# Varying a minibinder against a MerR family regulator

Our target was a MerR family DNA-binding transcriptional regulator from Actinomycetes, or possibly one domain of it: MTAEISHDRLNDEDYPAYTMGRAAEMLDTTPTFLRALGEAKLITPLRSEGGHRRYSRYQLRIAARARELVDQGTPVDAACRIIILEDQLDEAQRINEELRTAPSGPHRKTDV

Our starting binder had 64 residues: MIYANMTLKEKKIALDDLGDAAEDGSFDEVDEFYRQNGDDAEIREIYAEERAHYDEVMAERAAA

Predicted starting complex, target first:
Amino acid sequence: MTAEISHDRLNDEDYPAYTMGRAAEMLDTTPTFLRALGEAKLITPLRSEGGHRRYSRYQLRIAARARELVDQGTPVDAACRIIILEDQLDEAQRINEELRTAPSGPHRKTDV
Amino acid sequence: MIYANMTLKEKKIALDDLGDAAEDGSFDEVDEFYRQNGDDAEIREIYAEERAHYDEVMAERAAA
């Protein structure tokens, strides 16, 4: 593996650095909440050799989005579904923008 | 009584981590932590929640 693997390692936000207790403290939430996010498949943390769930910084940002919705009265399952759909929409919009700016995208407008 | 070098917040984090690790098998470390630190009502409440979750996980594994 090449510089692409090294680039992924340099992106610390994907490294699973945080235990469940630390993640809960940082988010001002509980293990019960974090477990619910896993059951809803919003966040699937890795397990260390000691059995600890390990969360990445990226996963904590996603959990924080879910907590905000729940704090506003959204049920946990619905909050997870909203975030999943938002991320799918953002990805679809990003792909669509890339296609519009690719060399063939501008040509479609000039093919008339 | 609260130990000088570990705050209540730190105790909560430690207990949460021990409970999470216990899902792989043994609750003994959680029980030992509780025995040493269970004179605080918030710690007792968390312990009860961790015990209930552990029992649920073990029941689910036995049913699988």

Let me begin with the site. On one side, the target offered a largely helical surface that included M20, G21, E25 and P31, with T19 on an adjoining strand. On the other, it presented H52 and the positively charged R35, R47 and R53.

The binder laid its first helix across both regions. Its K9, I13, D16 and D17 met the helical side, A21 rested on target H52, and D20, E23 and D24 paired with the arginines. From the binder's third helix, E50 and H53 reached target R35.

Every structure and effect I describe was predicted by a model, so treat them as plausible but untested. Each step was compared with the best design up to that point, which I call the parent, and all mutations were in the binder.

## A21→E

My guess from the model is that A21→E strengthened binding. This first-helix alanine had rested against target H52, and the glutamate did the same, so the contacts did not explain the gain. An extra negative charge may have suited the arginine-rich surroundings. The variant became the parent.

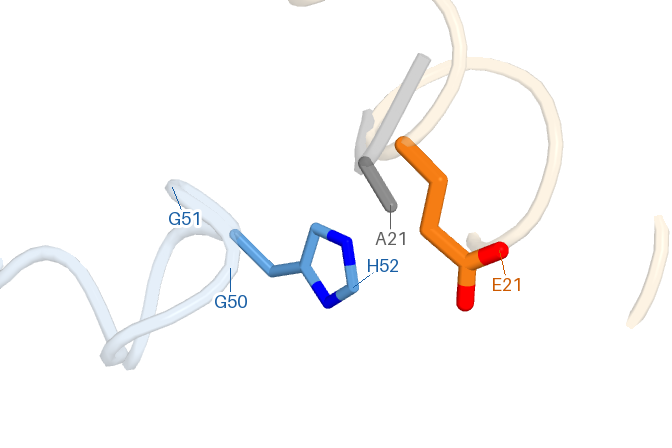
A21→E beside target G50, G51 and H52, with the old side chain in gray, the new one in orange and target residues in blue. The close-ups each come from a single predicted structure, whose polar contacts are dashed; the discussion ignores those that don't recur across predictions.

## E50→Y

Now, when it came to E50→Y, predicted binding got much worse. The glutamate had formed a salt bridge from the third helix to target R35. With tyrosine there, the model could not place the binder reliably. Perhaps the bulky ring was hard to accommodate beside the arginine. The parent kept E50.

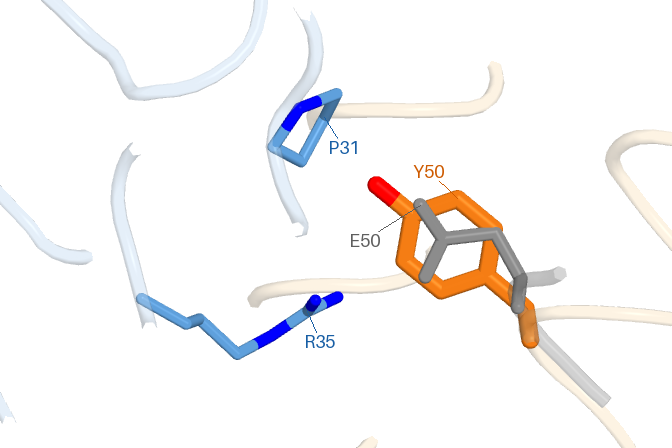
E50→Y, shown with target P31 and R35.

## D17→Q

D17→Q, when placed in the parent, shifted computed binding sharply for the worse. In the first helix, the aspartate had hydrogen-bonded to target T19 and to the backbone of target G21. The variant had no dependable bound arrangement. Glutamine is longer and uncharged, and I suspect it could not reproduce that close geometry.

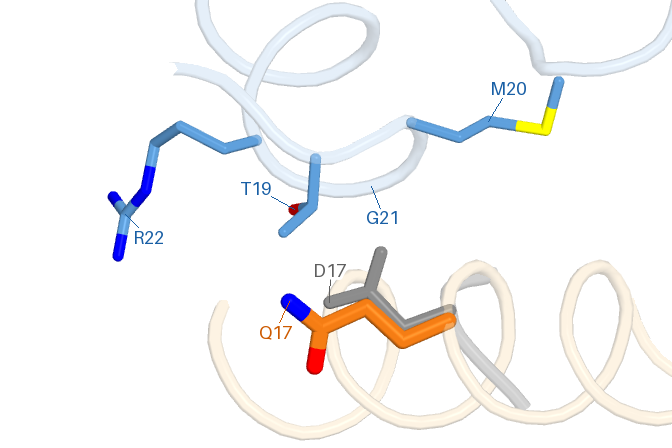
D17→Q laid onto the parent's pose, near target T19, M20, G21 and R22.

## M1→S and H53→K

The predicted effect of M1→S with H53→K on binding was strongly negative. Binder M1, in a loop, had made no lasting contact, whereas H53 had leaned on target R35 and hydrogen-bonded to it. The variant's placement was uncertain. Repulsion between lysine and arginine is a reasonable suspicion, but this step did not separate the mutations, and neither was kept.

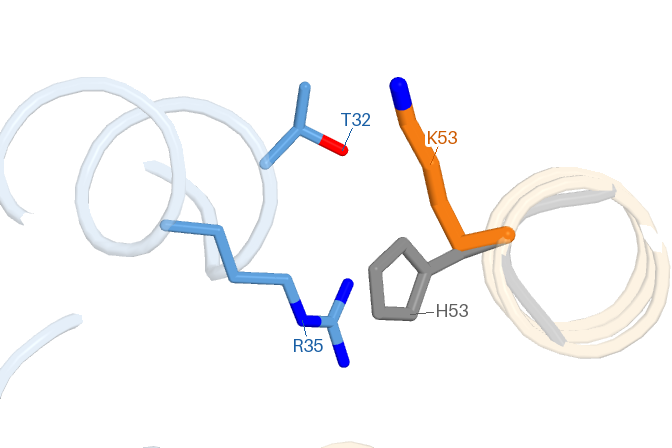
H53→K superimposed on the parent's pose, with target T32 and R35.

## D16→W

Here D16→W raised predicted binding. The aspartate, on the first helix, had touched target G21 and P31. Tryptophan retained those contacts and spread onto target A24, E25 and T30. Glycine, alanine and proline can offer a broad ring a surface to lie against, so covering more of this patch probably helped. W16 was carried forward alongside E21.

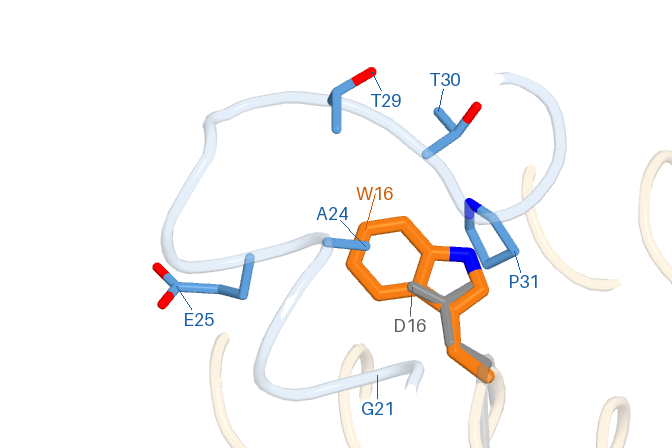
D16→W among target G21, A24, E25, T29, T30 and P31.

## D17→P

My reading of the prediction is that D17→P greatly weakened binding. The aspartate had sat against target T19, hydrogen-bonding to it and to the G21 backbone, and with proline no convincing complex emerged. A proline side chain cannot make those bonds, and it may also have distorted the first helix. D17 stayed.

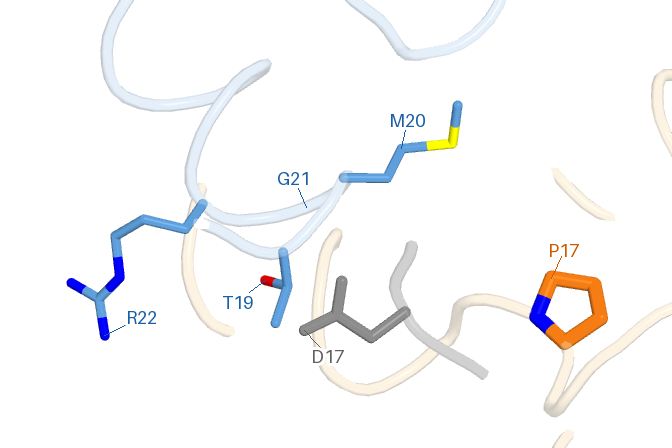
D17→P overlaid on the parent's pose, beside target T19, M20, G21 and R22.

## I13→E and H53→K

When it came to I13→E with H53→K, modelled binding got far worse. Binder I13, in the first helix, had lain across target G21, R22 and E25, while H53 had engaged target R35. The variant could not be positioned with confidence. Each mutation risked bringing like charges together, glutamate near target E25 and lysine near R35. Lysine at 53 had now appeared in two poor variants, but never alone, so I cannot assign the blame.

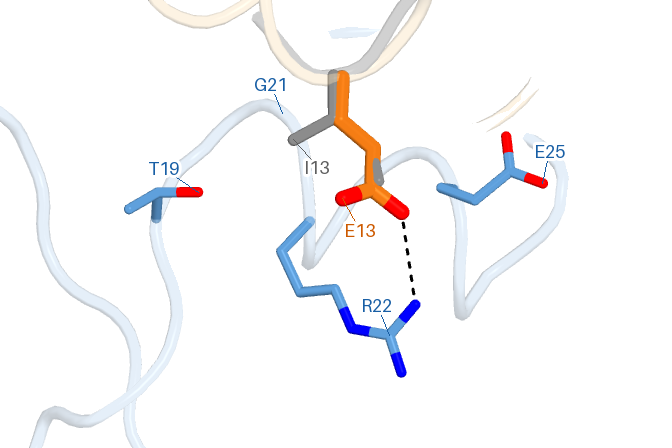
I13→E, shown with target T19, G21, R22 and E25.

## I13→Q

I13→Q, when placed in the parent, shifted predicted binding unfavorably. Glutamine still touched target G21 and E25 but gave up isoleucine's contact with R22. Nearby, binder W16 lost touch with target E25. A branched, nonpolar side chain seemed to fit this surface better than a flexible, polar one, and I13 remained.

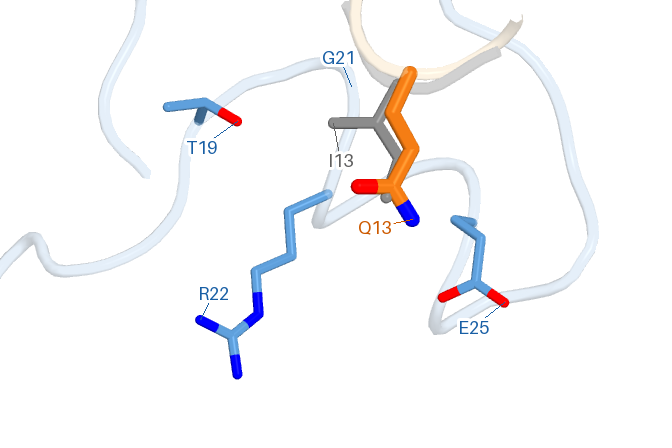
I13→Q against target T19, G21, R22 and E25.

## E21→A and D24→Q

The computed effect of E21→A with D24→Q on binding was positive. Restoring alanine removed a hydrogen bond that E21 was by then making to target H52, although the packing survived. Further along the first helix, D24 had only grazed target R47, G50 and G51 in this parent, whereas glutamine settled against R47 and G51.

Elsewhere, binder D17 gained a backbone hydrogen bond to target H52, and binder D20 gained a salt bridge with target R47. The pair may have let the helix seat more snugly. Both mutations went into the new parent.

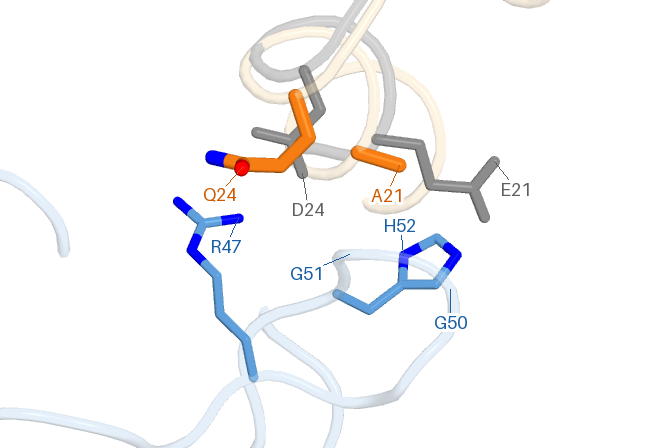
E21→A and D24→Q beside target R47, G50, G51 and H52.

## W16→V and D20→T

Here W16→V with D20→T lowered predicted binding severely. Valine touched target M20, G21 and P31 but missed A24 and T30, which tryptophan had covered. Threonine kept contact with target M20 and made a backbone hydrogen bond to R47, but lacked aspartate's salt bridges to R47 and R53 and its bond to the R53 backbone.

Binder A21 also came away from target H52, and binder E23 lost its bridge to target R35. Reduced coverage and lost charge pairing could both have mattered. The parent stood.

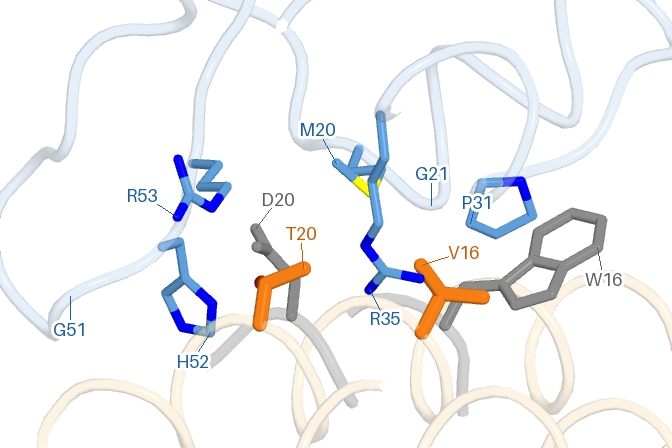
W16→V and D20→T with target M20, G21, P31, R35, G51, H52 and R53.

## E23→W

My guess, going by the model, is that E23→W weakened binding a great deal. From the first helix, the glutamate had formed salt bridges with target R35, R47 and R53. Tryptophan merely lay against R35, and binder Q24 lost its contact with target R47. A neutral ring was apparently a poor substitute for a negative charge among these arginines, and E23 was retained.

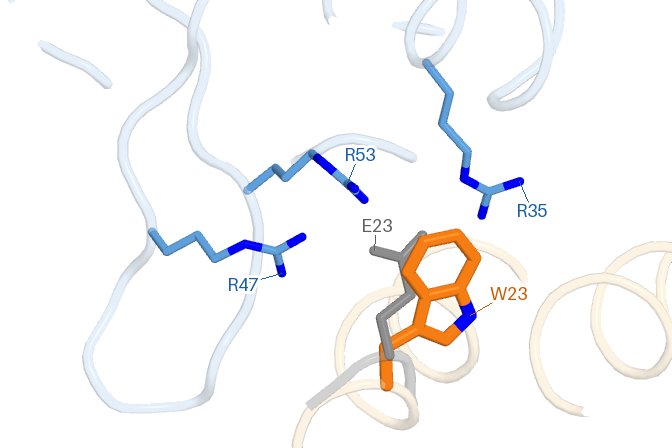
E23→W facing target R35, R47 and R53.

## H53→N

Now, with H53→N, predicted binding got better. The third-helix histidine had both touched target R35 and hydrogen-bonded to it, while asparagine kept only the packing. Notice that the design improved despite losing a hydrogen bond, so the contacts offered no clear explanation. The smaller side chain may simply have fitted more easily. N53 joined the parent.

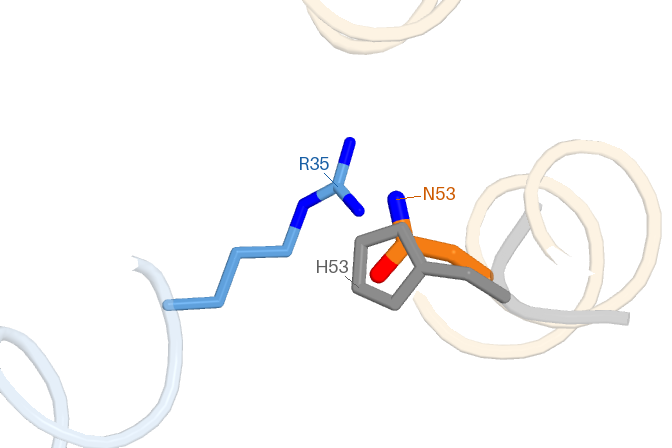
H53→N next to target R35.

## E23→L

E23→L, once placed in the parent, moved expected binding steeply downward. Glutamate had bridged target R35, R47 and R53, and the leucine variant found no trustworthy placement. Leucine is much nearer to glutamate in size than tryptophan is, which suggests that the missing charge was their shared problem.

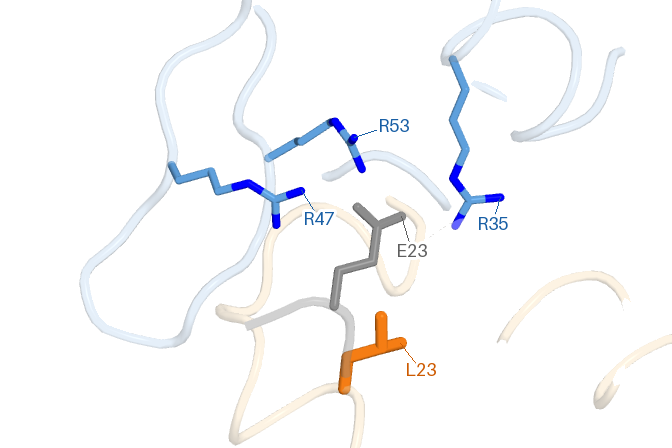
E23→L laid onto the parent's pose, with target R35, R47 and R53.

## D20→V

The effect of D20→V on modelled binding was strongly negative. This first-helix aspartate had nestled against target M20 and R53, formed salt bridges with R47 and R53, and made hydrogen bonds involving the backbone with both. With valine, the bound arrangement became uncertain. A nonpolar side chain presumably could not sustain that network, and D20 stayed.

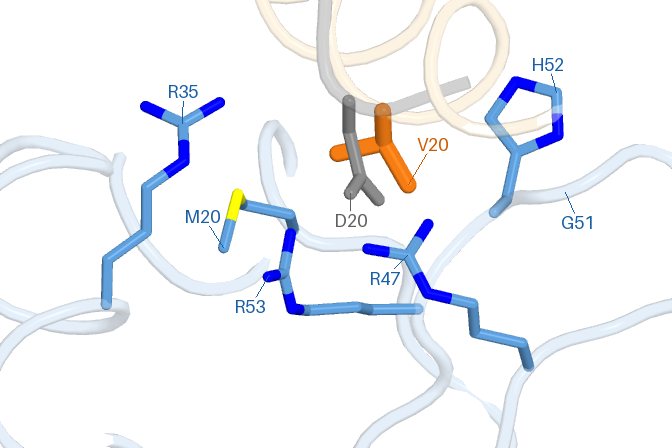
D20→V overlaid on the parent's pose, among target M20, R35, R47, G51, H52 and R53.

## A21→F and E23→K

Here A21→F with E23→K lowered computed binding drastically. Binder A21 had touched target H52, and E23 had paired with the target's arginines. The model gave no reliable complex for the variant. Charge reversal at 23 probably brought repulsion, and phenylalanine may have crowded H52, but their shares could not be separated. Neither went forward.

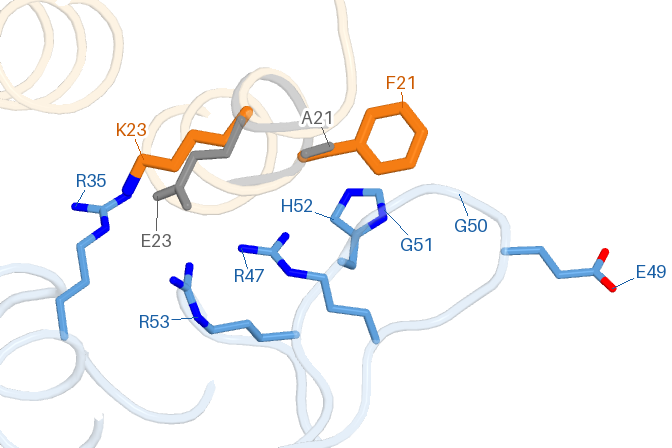
A21→F and E23→K superimposed on the parent's pose, near target R35, R47, H52 and R53.

## E50→G

My guess from the prediction is that E50→G left binding about unchanged. The salt bridge to target R35 disappeared, and glycine made no persistent contact. That bridge therefore looked dispensable, which suggests that the earlier tyrosine did harm through what it added. With no clear gain, the parent kept E50.

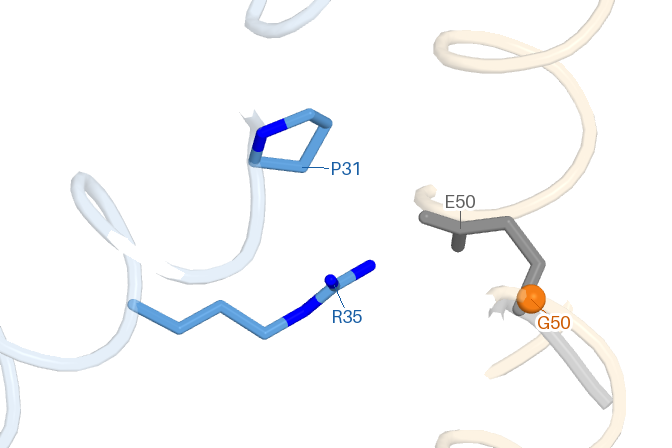
E50→G, shown with target P31 and R35.

## A21→E in a later parent

When it came to A21→E this time, predicted binding got worse. Either residue touched target H52, but the neighbours changed. Binder D17 and D20 lost their backbone hydrogen bonds to target H52 and R47, respectively, and binder Q24 no longer rested on R47.

Remember that this same mutation had helped at the start. The parent had since acquired W16, Q24 and N53, so the value of glutamate seemed to depend on its surroundings. A21 remained.

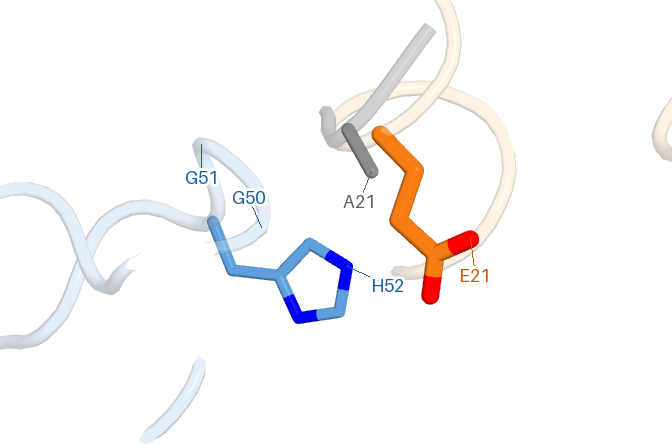
A21→E beside target G50, G51 and H52.

## I13→R and E23→W

I13→R and E23→W, placed together in the parent, shifted predicted binding very unfavorably. Binder I13 had covered target G21, R22 and E25, and E23 had bridged the arginine cluster. No credible placement emerged for the variant. E23→W alone had been very damaging in an earlier parent and might have sufficed here, leaving the role of binder R13 unknown.

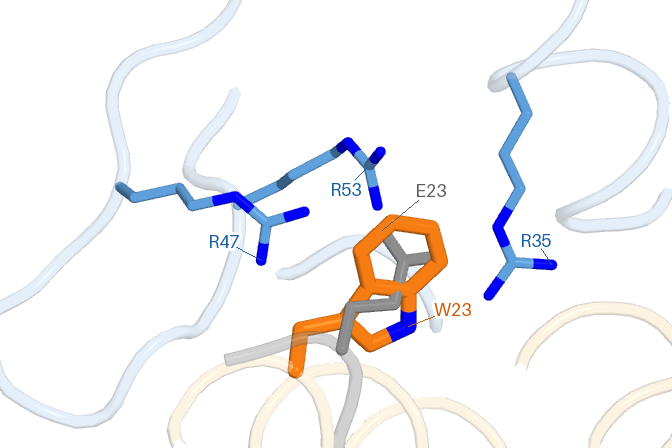
E23→W laid onto the parent's pose, facing target R35, R47 and R53.

## W16→S

The predicted effect of W16→S on binding was negative. Tryptophan had covered target G21, A24, T30 and P31, whereas serine only brushed G21 and P31. Like the original aspartate, it was probably too small to span the patch. The parent kept W16.

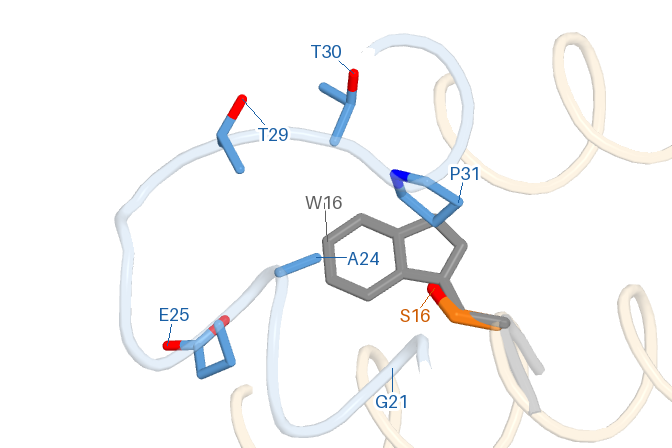
W16→S among target G21, A24, E25, T29, T30 and P31.

## The design with D16→W, D24→Q and H53→N

The best design of the series had this sequence: MIYANMTLKEKKIALWDLGDAAEQGSFDEVDEFYRQNGDDAEIREIYAEERANYDEVMAERAAA

It differed from the start by D16→W, D24→Q and H53→N, with position 21 back at alanine. Its predicted binding was far better than the starting design's, and its interface was modelled with confidence.

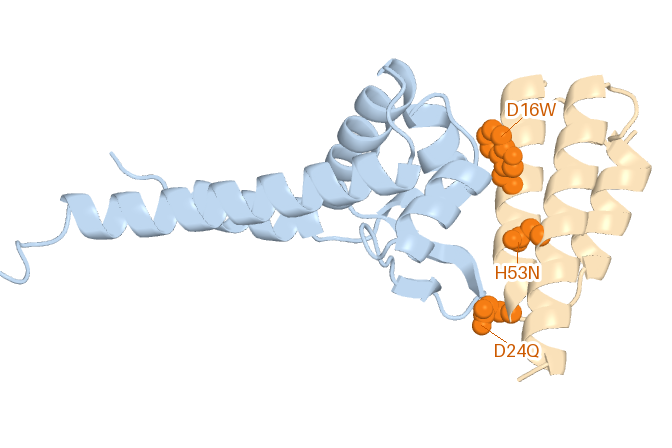
The whole final complex, with the target in pale blue, the binder in pale orange and side chains that differ from the start as orange spheres.

## What this target wanted from a binder

The predictions favored an acidic core on the binder's first helix: D17 for hydrogen bonds to target T19 and the G21 backbone, D20 for target R47 and R53, and E23 for those arginines together with R35. Every variant that replaced one of these fared far worse, although no other acidic residue was tried.

Beside that core, they favored nonpolar coverage, with binder I13 over target G21, R22 and E25, and a broad tryptophan at 16 stretching from target G21 to P31. Binder K9 paired with target E25 but was never varied.

Around the edges, the preferred combination was a small alanine at 21 against target H52, a neutral glutamine at 24 against target R47 and G51, and a compact asparagine at 53 against target R35. Binder position 50 tolerated either glutamate or glycine.

As for what to avoid, the predictions argued against glutamine at 13, a small residue at 16, tyrosine at 50, and any loss of the acids at 17, 20 and 23. Lysine facing the arginines also looked unfavorable, though it appeared only in paired mutations. Glutamate at 21 was favored in the starting design and disfavored later, so that position had to be judged together with the rest of the interface.